Substitutions in an antibody Fv modelled against KhpA

The target was the bacterial RNA-binding protein KhpA.

Target sequence: MKEFLEYVARSLVDKPEAVHIDVEDDEGEVTLTLMVDEADMGRVIGRDGRIANAIRSLLRVMAARSGQHVELEIEPND

Starting Fv, with heavy (H:) and light (L:) chains each numbered sequentially: VH: EVQLVESGGGLVQPGGSLRLSCAASGFTISYYKLHWVRQAPGKGLEWVAAIMVLAGTTYYADSVKGRFTISADTSKNTAYLQMNSLRAEDTAVYYCSRHLTHKNRFVWGQGTLVTVSS VL: DIQMTQSPSSLSASVGDRVTITCRASQDIYRKVAWYQQKPGKAPKLLIYSAKKLLSGVPSRFSGSRSGTDFTLTISSLQPEDFATYYCQQYYSGVWTFGQGTKVEIK

This is the structural model for those sequences.
Amino acid sequence: MKEFLEYVARSLVDKPEAVHIDVEDDEGEVTLTLMVDEADMGRVIGRDGRIANAIRSLLRVMAARSGQHVELEIEPND
Amino acid sequence: EVQLVESGGGLVQPGGSLRLSCAASGFTISYYKLHWVRQAPGKGLEWVAAIMVLAGTTYYADSVKGRFTISADTSKNTAYLQMNSLRAEDTAVYYCSRHLTHKNRFVWGQGTLVTVSS
Amino acid sequence: DIQMTQSPSSLSASVGDRVTITCRASQDIYRKVAWYQQKPGKAPKLLIYSAKKLLSGVPSRFSGSRSGTDFTLTISSLQPEDFATYYCQQYYSGVWTFGQGTKVEIK
């Protein structure tokens, strides 16, 4: 899940070197926090949140195959 | 440097309207979720409304649905709470807040007092 | 609509006592709970997020725990400056709710 999210995020942003992903795993309850440069927030969220929601949907399918629950948070690095 | 400043509170009669402002400085509101939280005198905290500014998604407490509207003007870096059909139970200090769930970065304004009284 | 049922509504304790405050969520909210401290005339101050994560600068006598939908704030050895009202908050959904609050009074 982390590697997939990192690949997608780095492909969407102008500053891929600023992409950072924090992983919290509490007995299969996973929170992924995607941090990007503030100027790139719009590129990962998309209009009306469409891009973020698409990424969440894909992560939920991946997590379900592993018997896990995943939540995605998207925040600026600052 | 990162600040939220609420304004627009005051005395208003029942059935009246009031617009609160939450002016942000030190960050761009477009990329954040902003909330209004109120506290009646001597009472607990009550969440009122939120906006995901870039996505345009809004959320409201049941107690204010149909009467209050949260909005944002990104050109002014300001969020608003339009309050219509005000009731005595809407009397409270209204706080604006920015909340980041991962980072230890919480911003609360000082609050603005709204008094609904005849 | 997610309800947060907080108890007790108030308590009195002596300096050095262990204090426990509980919140129960009306549905599964995973670990998406925050705990706040509020002193009279001040805005609320965040103590704990993600059910168990203590903010930097918050004294280590504060801790959070989770068992299913039951969440607990513990003060291991109550201090005079801990006189305040405490709130839990769920942030799992886009509609946020607070517990009713617990007023902690020092004997």
């Amino acid at each position: 899940m982390k590697e997939f999210l990192e690949y997608v995020a780095r492909s969407l942003v102008d500053k891929p070197e600023a992409v950072h992903i924090d992983v919290e795993d509490d007995e299969g309850e996973v929170t992924l926090t995607l941090m990007v440069d503030e100027a790139d927030m719009g590129r990962v969220i998309g209009r009306d949140g469409r891009i973020a929601n698409a990424i969440r949907s894909l992560l939920r399918v991946m997590a379900a195959r592993s018997g896990q629950h995943v939540e995605l948070e998207i925040e600026p690095n600052d | 440097e990162v600040q939220l400043v609420e304004s627009g509170g005051g005395l208003v009669q029942p059935g009246g309207s009031l617009r609160l402002s939450c002016a942000a400085s030190g960050f761009t509101i477009s990329y954040y979720k902003l909330h209004w939280v109120r506290q009646a005198p001597g009472k607990g905290l009550e969440w009122v409304a939120a906006i995901m500014v870039l996505a345009g998604t809004t959320y409201y407490a049941d107690s204010v649905k149909g009467r209050f509207t949260i909005s944002a003007d990104t050109s002014k870096n300001t969020a608003y709470l339009q309050m219509n059909s005000l009731r005595a139970e809407d009397t409270a200090v209204y706080y604006c807040s920015r909340h980041l769930t991962h980072k230890n970065r919480f911003v609360w304004g000082q609050g603005t007092l709204v008094t609904v009284s005849s | 609509d997610i309800q947060m049922t907080q108890s007790p509504s108030s308590l009195s304790a002596s300096v050095g006592d262990r204090v426990t405050i509980t919140c129960r969520a009306s549905q599964d909210i995973y670990r998406k709970v925050a705990w706040y401290q509020q002193k009279p005339g001040k805005a609320p101050k965040l103590l704990i997020y993600s059910a168990k994560k203590l903010l930097s600068g918050v004294p280590s006598r504060f801790s959070g725990s989770r068992s299913g939908t039951d969440f607990t704030l513990t003060i291991s050895s109550l201090q005079p400056e801990d006189f305040a009202t405490y709130y839990c908050q769920q942030y799992y959904s886009g509609v946020w709710t607070f517990g009713q609050g617990t007023k902690v009074e020092i004997k």

All structures and outcomes here were predicted rather than measured, and real binding may differ.

The first trial made H:His102Ala in CDR-H3, where the histidine lay against the target's Asp22, Thr33 and Met35 and formed a backbone hydrogen bond with Glu75. Computed binding went down, and the starting Fv remained the working design. The variant could not be placed reliably, perhaps because alanine offered neither the ring's packing nor a polar group in its stead.

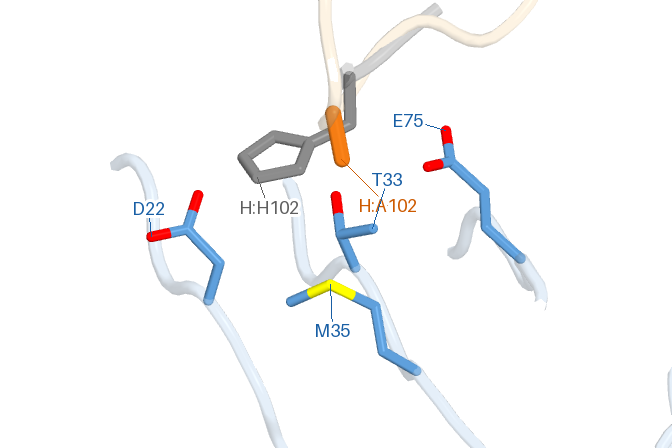
H:His102Ala beside Asp22, Thr33, Met35 and Glu75, with the old side chain gray, the new one orange and target residues blue. The close-ups each come from a single predicted structure, whose polar contacts are dashed; a bond that most other predictions lack is treated as absent in the text.

H:Tyr31Val replaced a CDR-H1 tyrosine that rested on the target's helical residues Glu38 and Met41. The modelled interface improved, and this became the working design. Valine kept those contacts and added Pro76, while H:Thr28 gained a hydrogen bond to Glu38 and L:Lys32 lost its salt bridge with Glu73. The compact side chain probably let the loop sit more snugly against the helix.

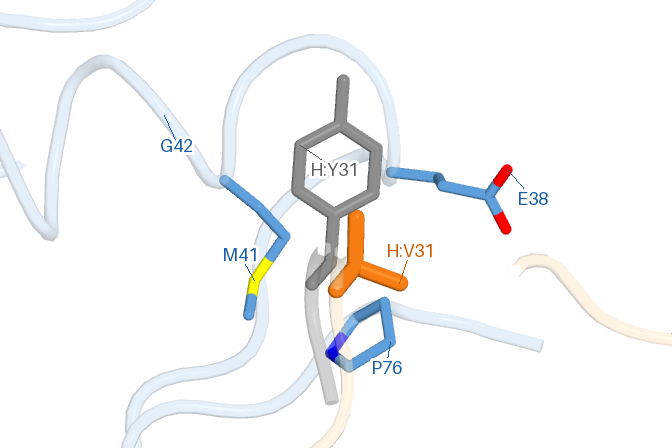
H:Tyr31Val with the target's Glu38, Met41, Gly42 and Pro76.

In CDR-L1, L:Lys32Ser shortened a lysine that hydrogen-bonded to the target's Thr31. The prediction hardly moved, so lysine stayed. Serine made no lasting contact, L:Arg31 settled against Glu29, and H:Leu54 left Ile45. The lysine's bond appeared dispensable, or was offset by the neighbouring arginine.

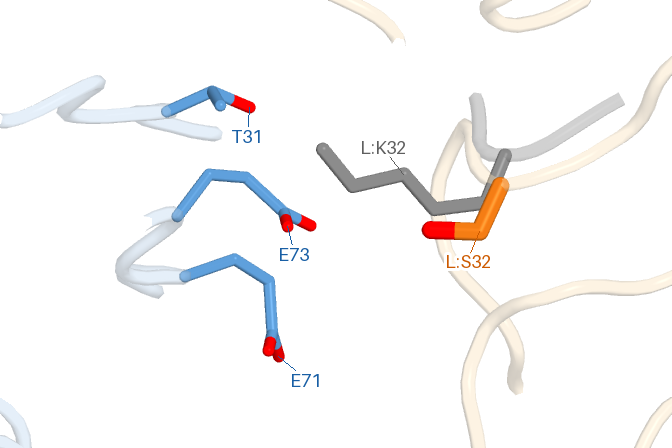
L:Lys32Ser with the target's Thr31, Glu71 and Glu73.

The next trial paired H:Leu54Pro with L:Tyr30Arg. The CDR-H2 leucine had packed against the target's Met41 and Ile45, and the CDR-L1 tyrosine against Glu29 and His69, with a hydrogen bond to the latter. The pair came out far behind in the prediction and was discarded. No dependable binding mode emerged. Proline may have distorted its loop, or arginine may have been a poor replacement for a flat ring.

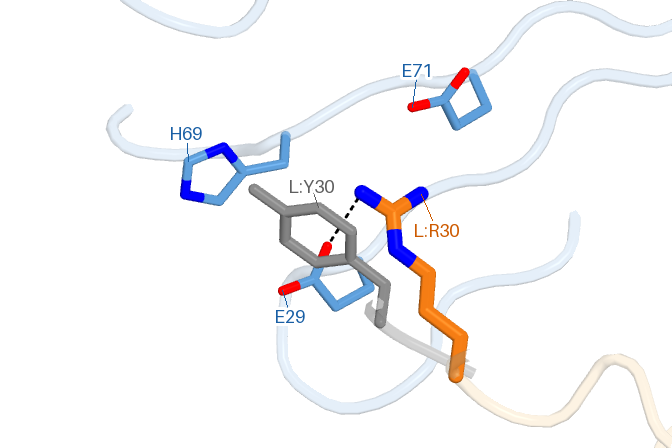
L:Tyr30Arg with the target's Glu29, His69 and Glu71.

L:Arg31Asn removed an arginine that formed a salt bridge with the target's Glu24, lay against Asp26, and hydrogen-bonded to Thr31 and the backbones of Glu24 and Glu29. Computed binding was about level, and the working design stood. Asparagine only grazed Glu24, Asp26 and Glu29, so the contacts did not explain why the loss cost so little.

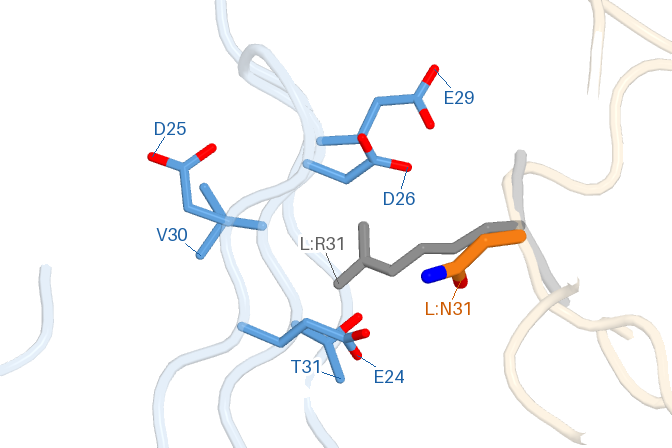
L:Arg31Asn with the target's Glu24, Asp26, Glu29 and Thr31.

H:Thr28Ile, H:Tyr32Phe and H:Arg105Lys were tested together. The CDR-H1 threonine had hydrogen-bonded to the target's Glu38, the tyrosine had covered Pro76, and the CDR-H3 arginine had packed and paired its charge with Asp78. The modelled interface deteriorated, and none was kept. Isoleucine touched Glu38 but could not hydrogen-bond, phenylalanine stayed on Pro76, and lysine held no steady contact. The lost polar interactions were a plausible cause, though no single substitution could be blamed.

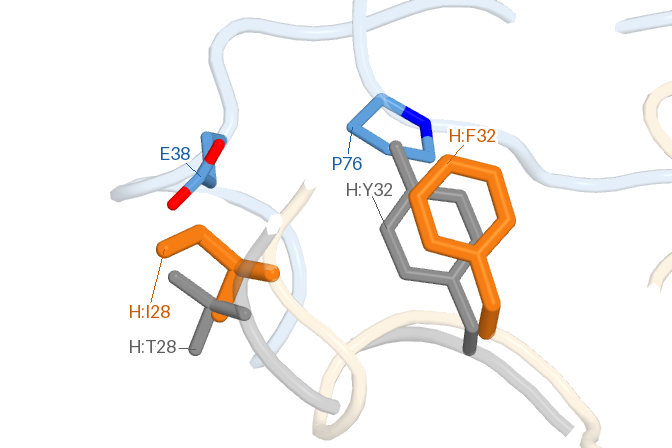
H:Tyr32Phe and H:Thr28Ile with the target's Glu38 and Pro76.

Another trial combined H:Tyr32Lys, H:Arg105Thr and L:Tyr30Ile, altering the residues that met the target's Pro76, Asp78, and Glu29 and His69, respectively. Computed binding went down sharply, and the set was dropped. The complex had no trustworthy arrangement, possibly because aromatic packing and a salt bridge had been removed at once.

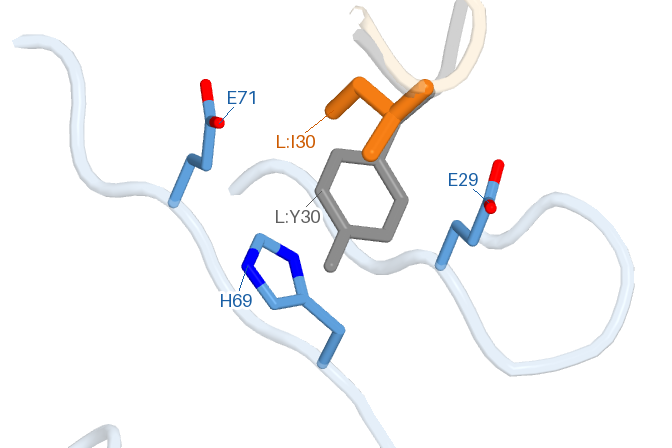
L:Tyr30Ile with the target's Glu29, His69 and Glu71.

H:Leu100Tyr enlarged a CDR-H3 residue that leaned on the target's Glu75. The variant came out roughly even in the prediction and was not adopted. Tyrosine hydrogen-bonded to Asp78 instead, while H:Leu54 lost touch with Ile45, so the gain and losses may have cancelled.

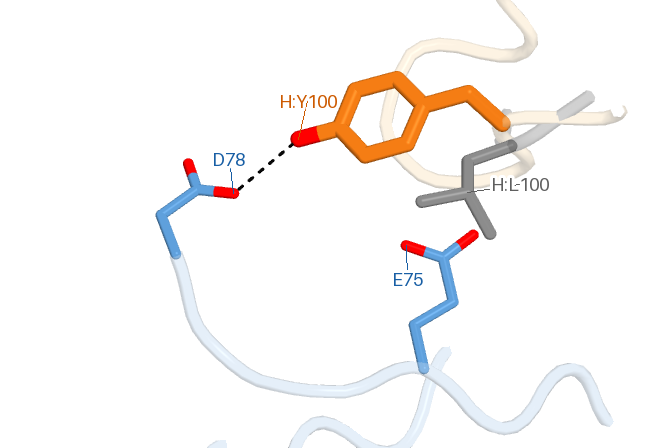
H:Leu100Tyr with the target's Glu75 and Asp78.

H:Tyr32Trp and H:Leu54Met changed the ring on the target's Pro76 and the side chain on Met41 and Ile45. This pair fell behind in the prediction and was set aside. Tryptophan still covered Pro76, and methionine met Met41 and Gly42 rather than Ile45. The bulkier ring or the more flexible methionine may have fitted less well.

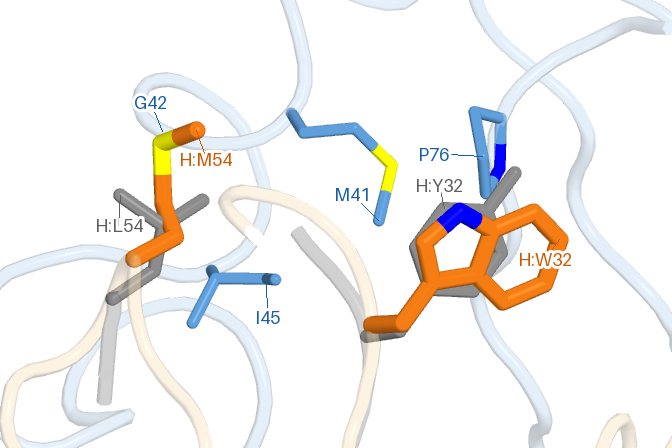
H:Leu54Met and H:Tyr32Trp with the target's Met41, Gly42, Ile45 and Pro76.

H:Tyr32Gly, made alone, removed the side chain lying on the target's Pro76. The modelled interface deteriorated badly, and tyrosine was retained. The Fv had no convincing placement. Aromatic rings stack well on proline, and losing that packing, perhaps along with some loop rigidity, was the likely cause.

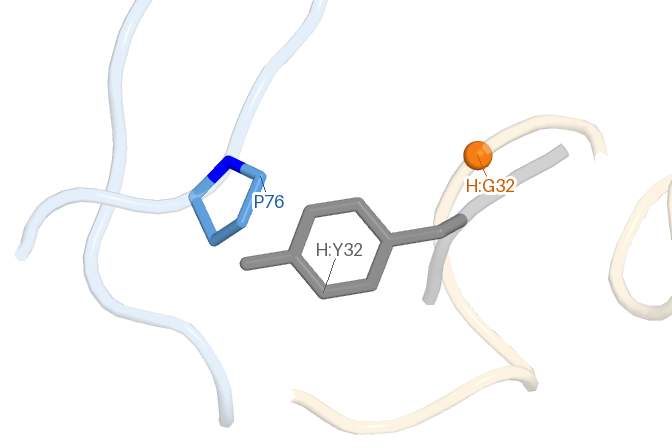
H:Tyr32Gly with the target's Pro76.

H:Leu54Ile was then combined with L:Val33Leu. The leucine had contacted the target's Met41 and Ile45, whereas the CDR-L1 valine had no regular contact. Computed binding went up by a large margin, and both entered the working design. H:Ile54 packed on Met41 and Gly42, and L:Leu33 stayed clear of the target. Nearby, H:Ala55 formed a backbone-to-backbone hydrogen bond with the target's loop residue Asp48, against which H:Thr57 now rested. Isoleucine's branching may have repositioned CDR-H2, but an indirect contribution from L:Leu33 could not be excluded.

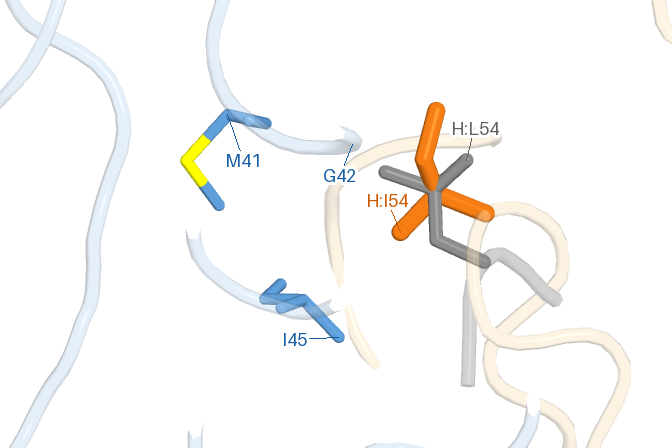
H:Leu54Ile with the target's Met41, Gly42 and Ile45.

The following trial introduced H:Ile29Leu, H:His102Ser and H:Asn104Gly. Of the old residues, only the histidine had steadily engaged the target, touching Asp22, Thr33, Met35 and Glu75 and making a backbone hydrogen bond with Glu75. The variant came out ahead in the prediction and became the working design. Serine packed on Thr33 and hydrogen-bonded to Glu75, while the new leucine and glycine made no stable contact. H:Thr28 gained packing on Glu38, and H:Thr101 lost its backbone bond to Glu75. Unlike alanine, serine had a hydroxyl to offer a carboxylate, although the accompanying substitutions may have mattered by reshaping the loops.

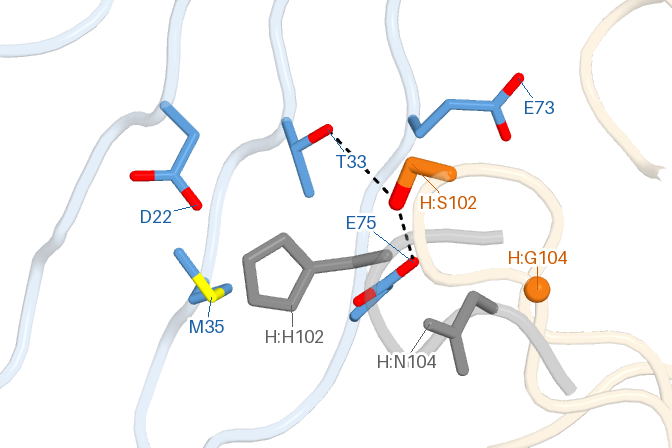
H:His102Ser and H:Asn104Gly with the target's Asp22, Thr33, Met35, Glu73 and Glu75.

H:Ile54Val trimmed the side chain resting on the target's Met41 and Gly42. The modelled interface was essentially as good, and isoleucine stayed. Valine merely brushed Gly42, Ile45 and Gly46, suggesting that the branched shape it shares with isoleucine mattered more than the extent of packing.

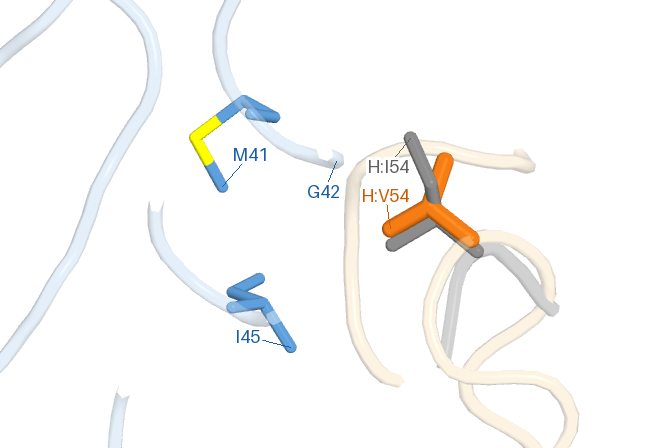
H:Ile54Val with the target's Met41, Gly42 and Ile45.

In CDR-H3, H:Thr101Pro and H:Lys103Gln replaced a threonine hydrogen-bonded to the target's Glu73 and a lysine salt-bridged to Glu75. Computed binding went down steeply, and neither was carried forward. Proline scarcely reached Glu73 or Glu75, while glutamine touched Met35 and hydrogen-bonded to Glu75. H:Ser102 gained a backbone bond to Glu75 and L:Arg31 met Glu24, but H:Thr28 lost its packing on Glu38. Removing a hydrogen-bond donor and a positive charge probably suited this acidic strand poorly.

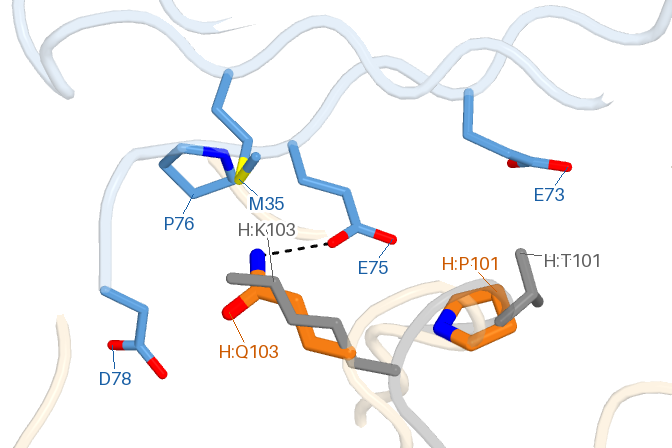
H:Lys103Gln and H:Thr101Pro with the target's Met35, Glu73, Glu75, Pro76 and Asp78.

H:Val31Tyr and H:Thr101Phe put aromatic rings in place of the valine on the target's Glu38 and Met41 and the threonine bonded to Glu73. The variant came out well behind in the prediction and was not retained. Tyrosine packed on Glu38, Ala39 and Met41, but phenylalanine made only glancing contact with Glu75. H:Thr28 lost its hold on Glu38, and L:Arg31 its salt bridge with Asp26. Both substitutions may have contributed, since tyrosine had already trailed valine and phenylalanine could not replace the threonine's hydrogen bond.

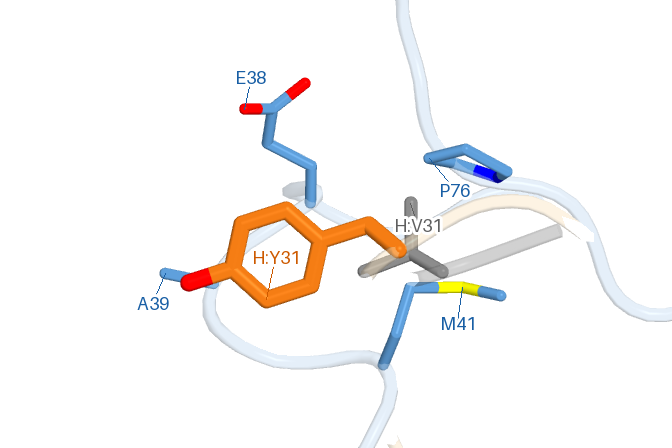
H:Val31Tyr with the target's Glu38, Ala39, Met41 and Pro76.

The best design carried H:Ile29Leu, H:Tyr31Val, H:Leu54Ile, H:His102Ser, H:Asn104Gly and L:Val33Leu. It came out far ahead of the starting Fv in the prediction, with a confidently modelled interface.

Final sequence: VH: EVQLVESGGGLVQPGGSLRLSCAASGFTLSVYKLHWVRQAPGKGLEWVAAIMVIAGTTYYADSVKGRFTISADTSKNTAYLQMNSLRAEDTAVYYCSRHLTSKGRFVWGQGTLVTVSS VL: DIQMTQSPSSLSASVGDRVTITCRASQDIYRKLAWYQQKPGKAPKLLIYSAKKLLSGVPSRFSGSRSGTDFTLTISSLQPEDFATYYCQQYYSGVWTFGQGTKVEIK

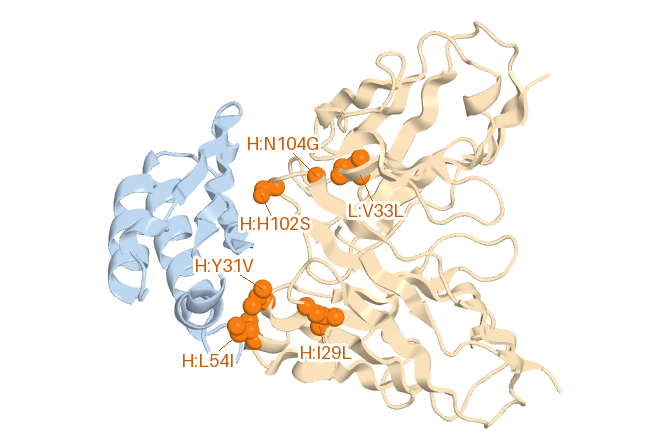
The whole final complex, with the target pale blue, the binder pale orange and side chains that differ from the start as orange spheres.

Against the KhpA helix bearing Glu38, Met41 and Gly42, the predictions favored compact, branched side chains: valine at H:31 and isoleucine or valine at H:54. These accompanied hydrogen bonds from H:Thr28 to Glu38 and from the CDR-H2 backbone to Asp48. The target's Pro76 was best served by H:Tyr32. Its acidic Glu73, Glu75 and Asp78 suited hydroxyls at H:101 and H:102 and positive charges at H:103 and H:105, although this evidence came largely from combined substitutions. L:Tyr30 on Glu29 and His69 also appeared worth keeping, whereas L:31, L:32 and H:100 each tolerated the replacement tried. The predictions argued against glycine at H:32, alanine at H:102 and tyrosine at H:31 and, less conclusively, against proline at H:54 or H:101 and nonpolar replacements for the threonines facing the target's glutamates.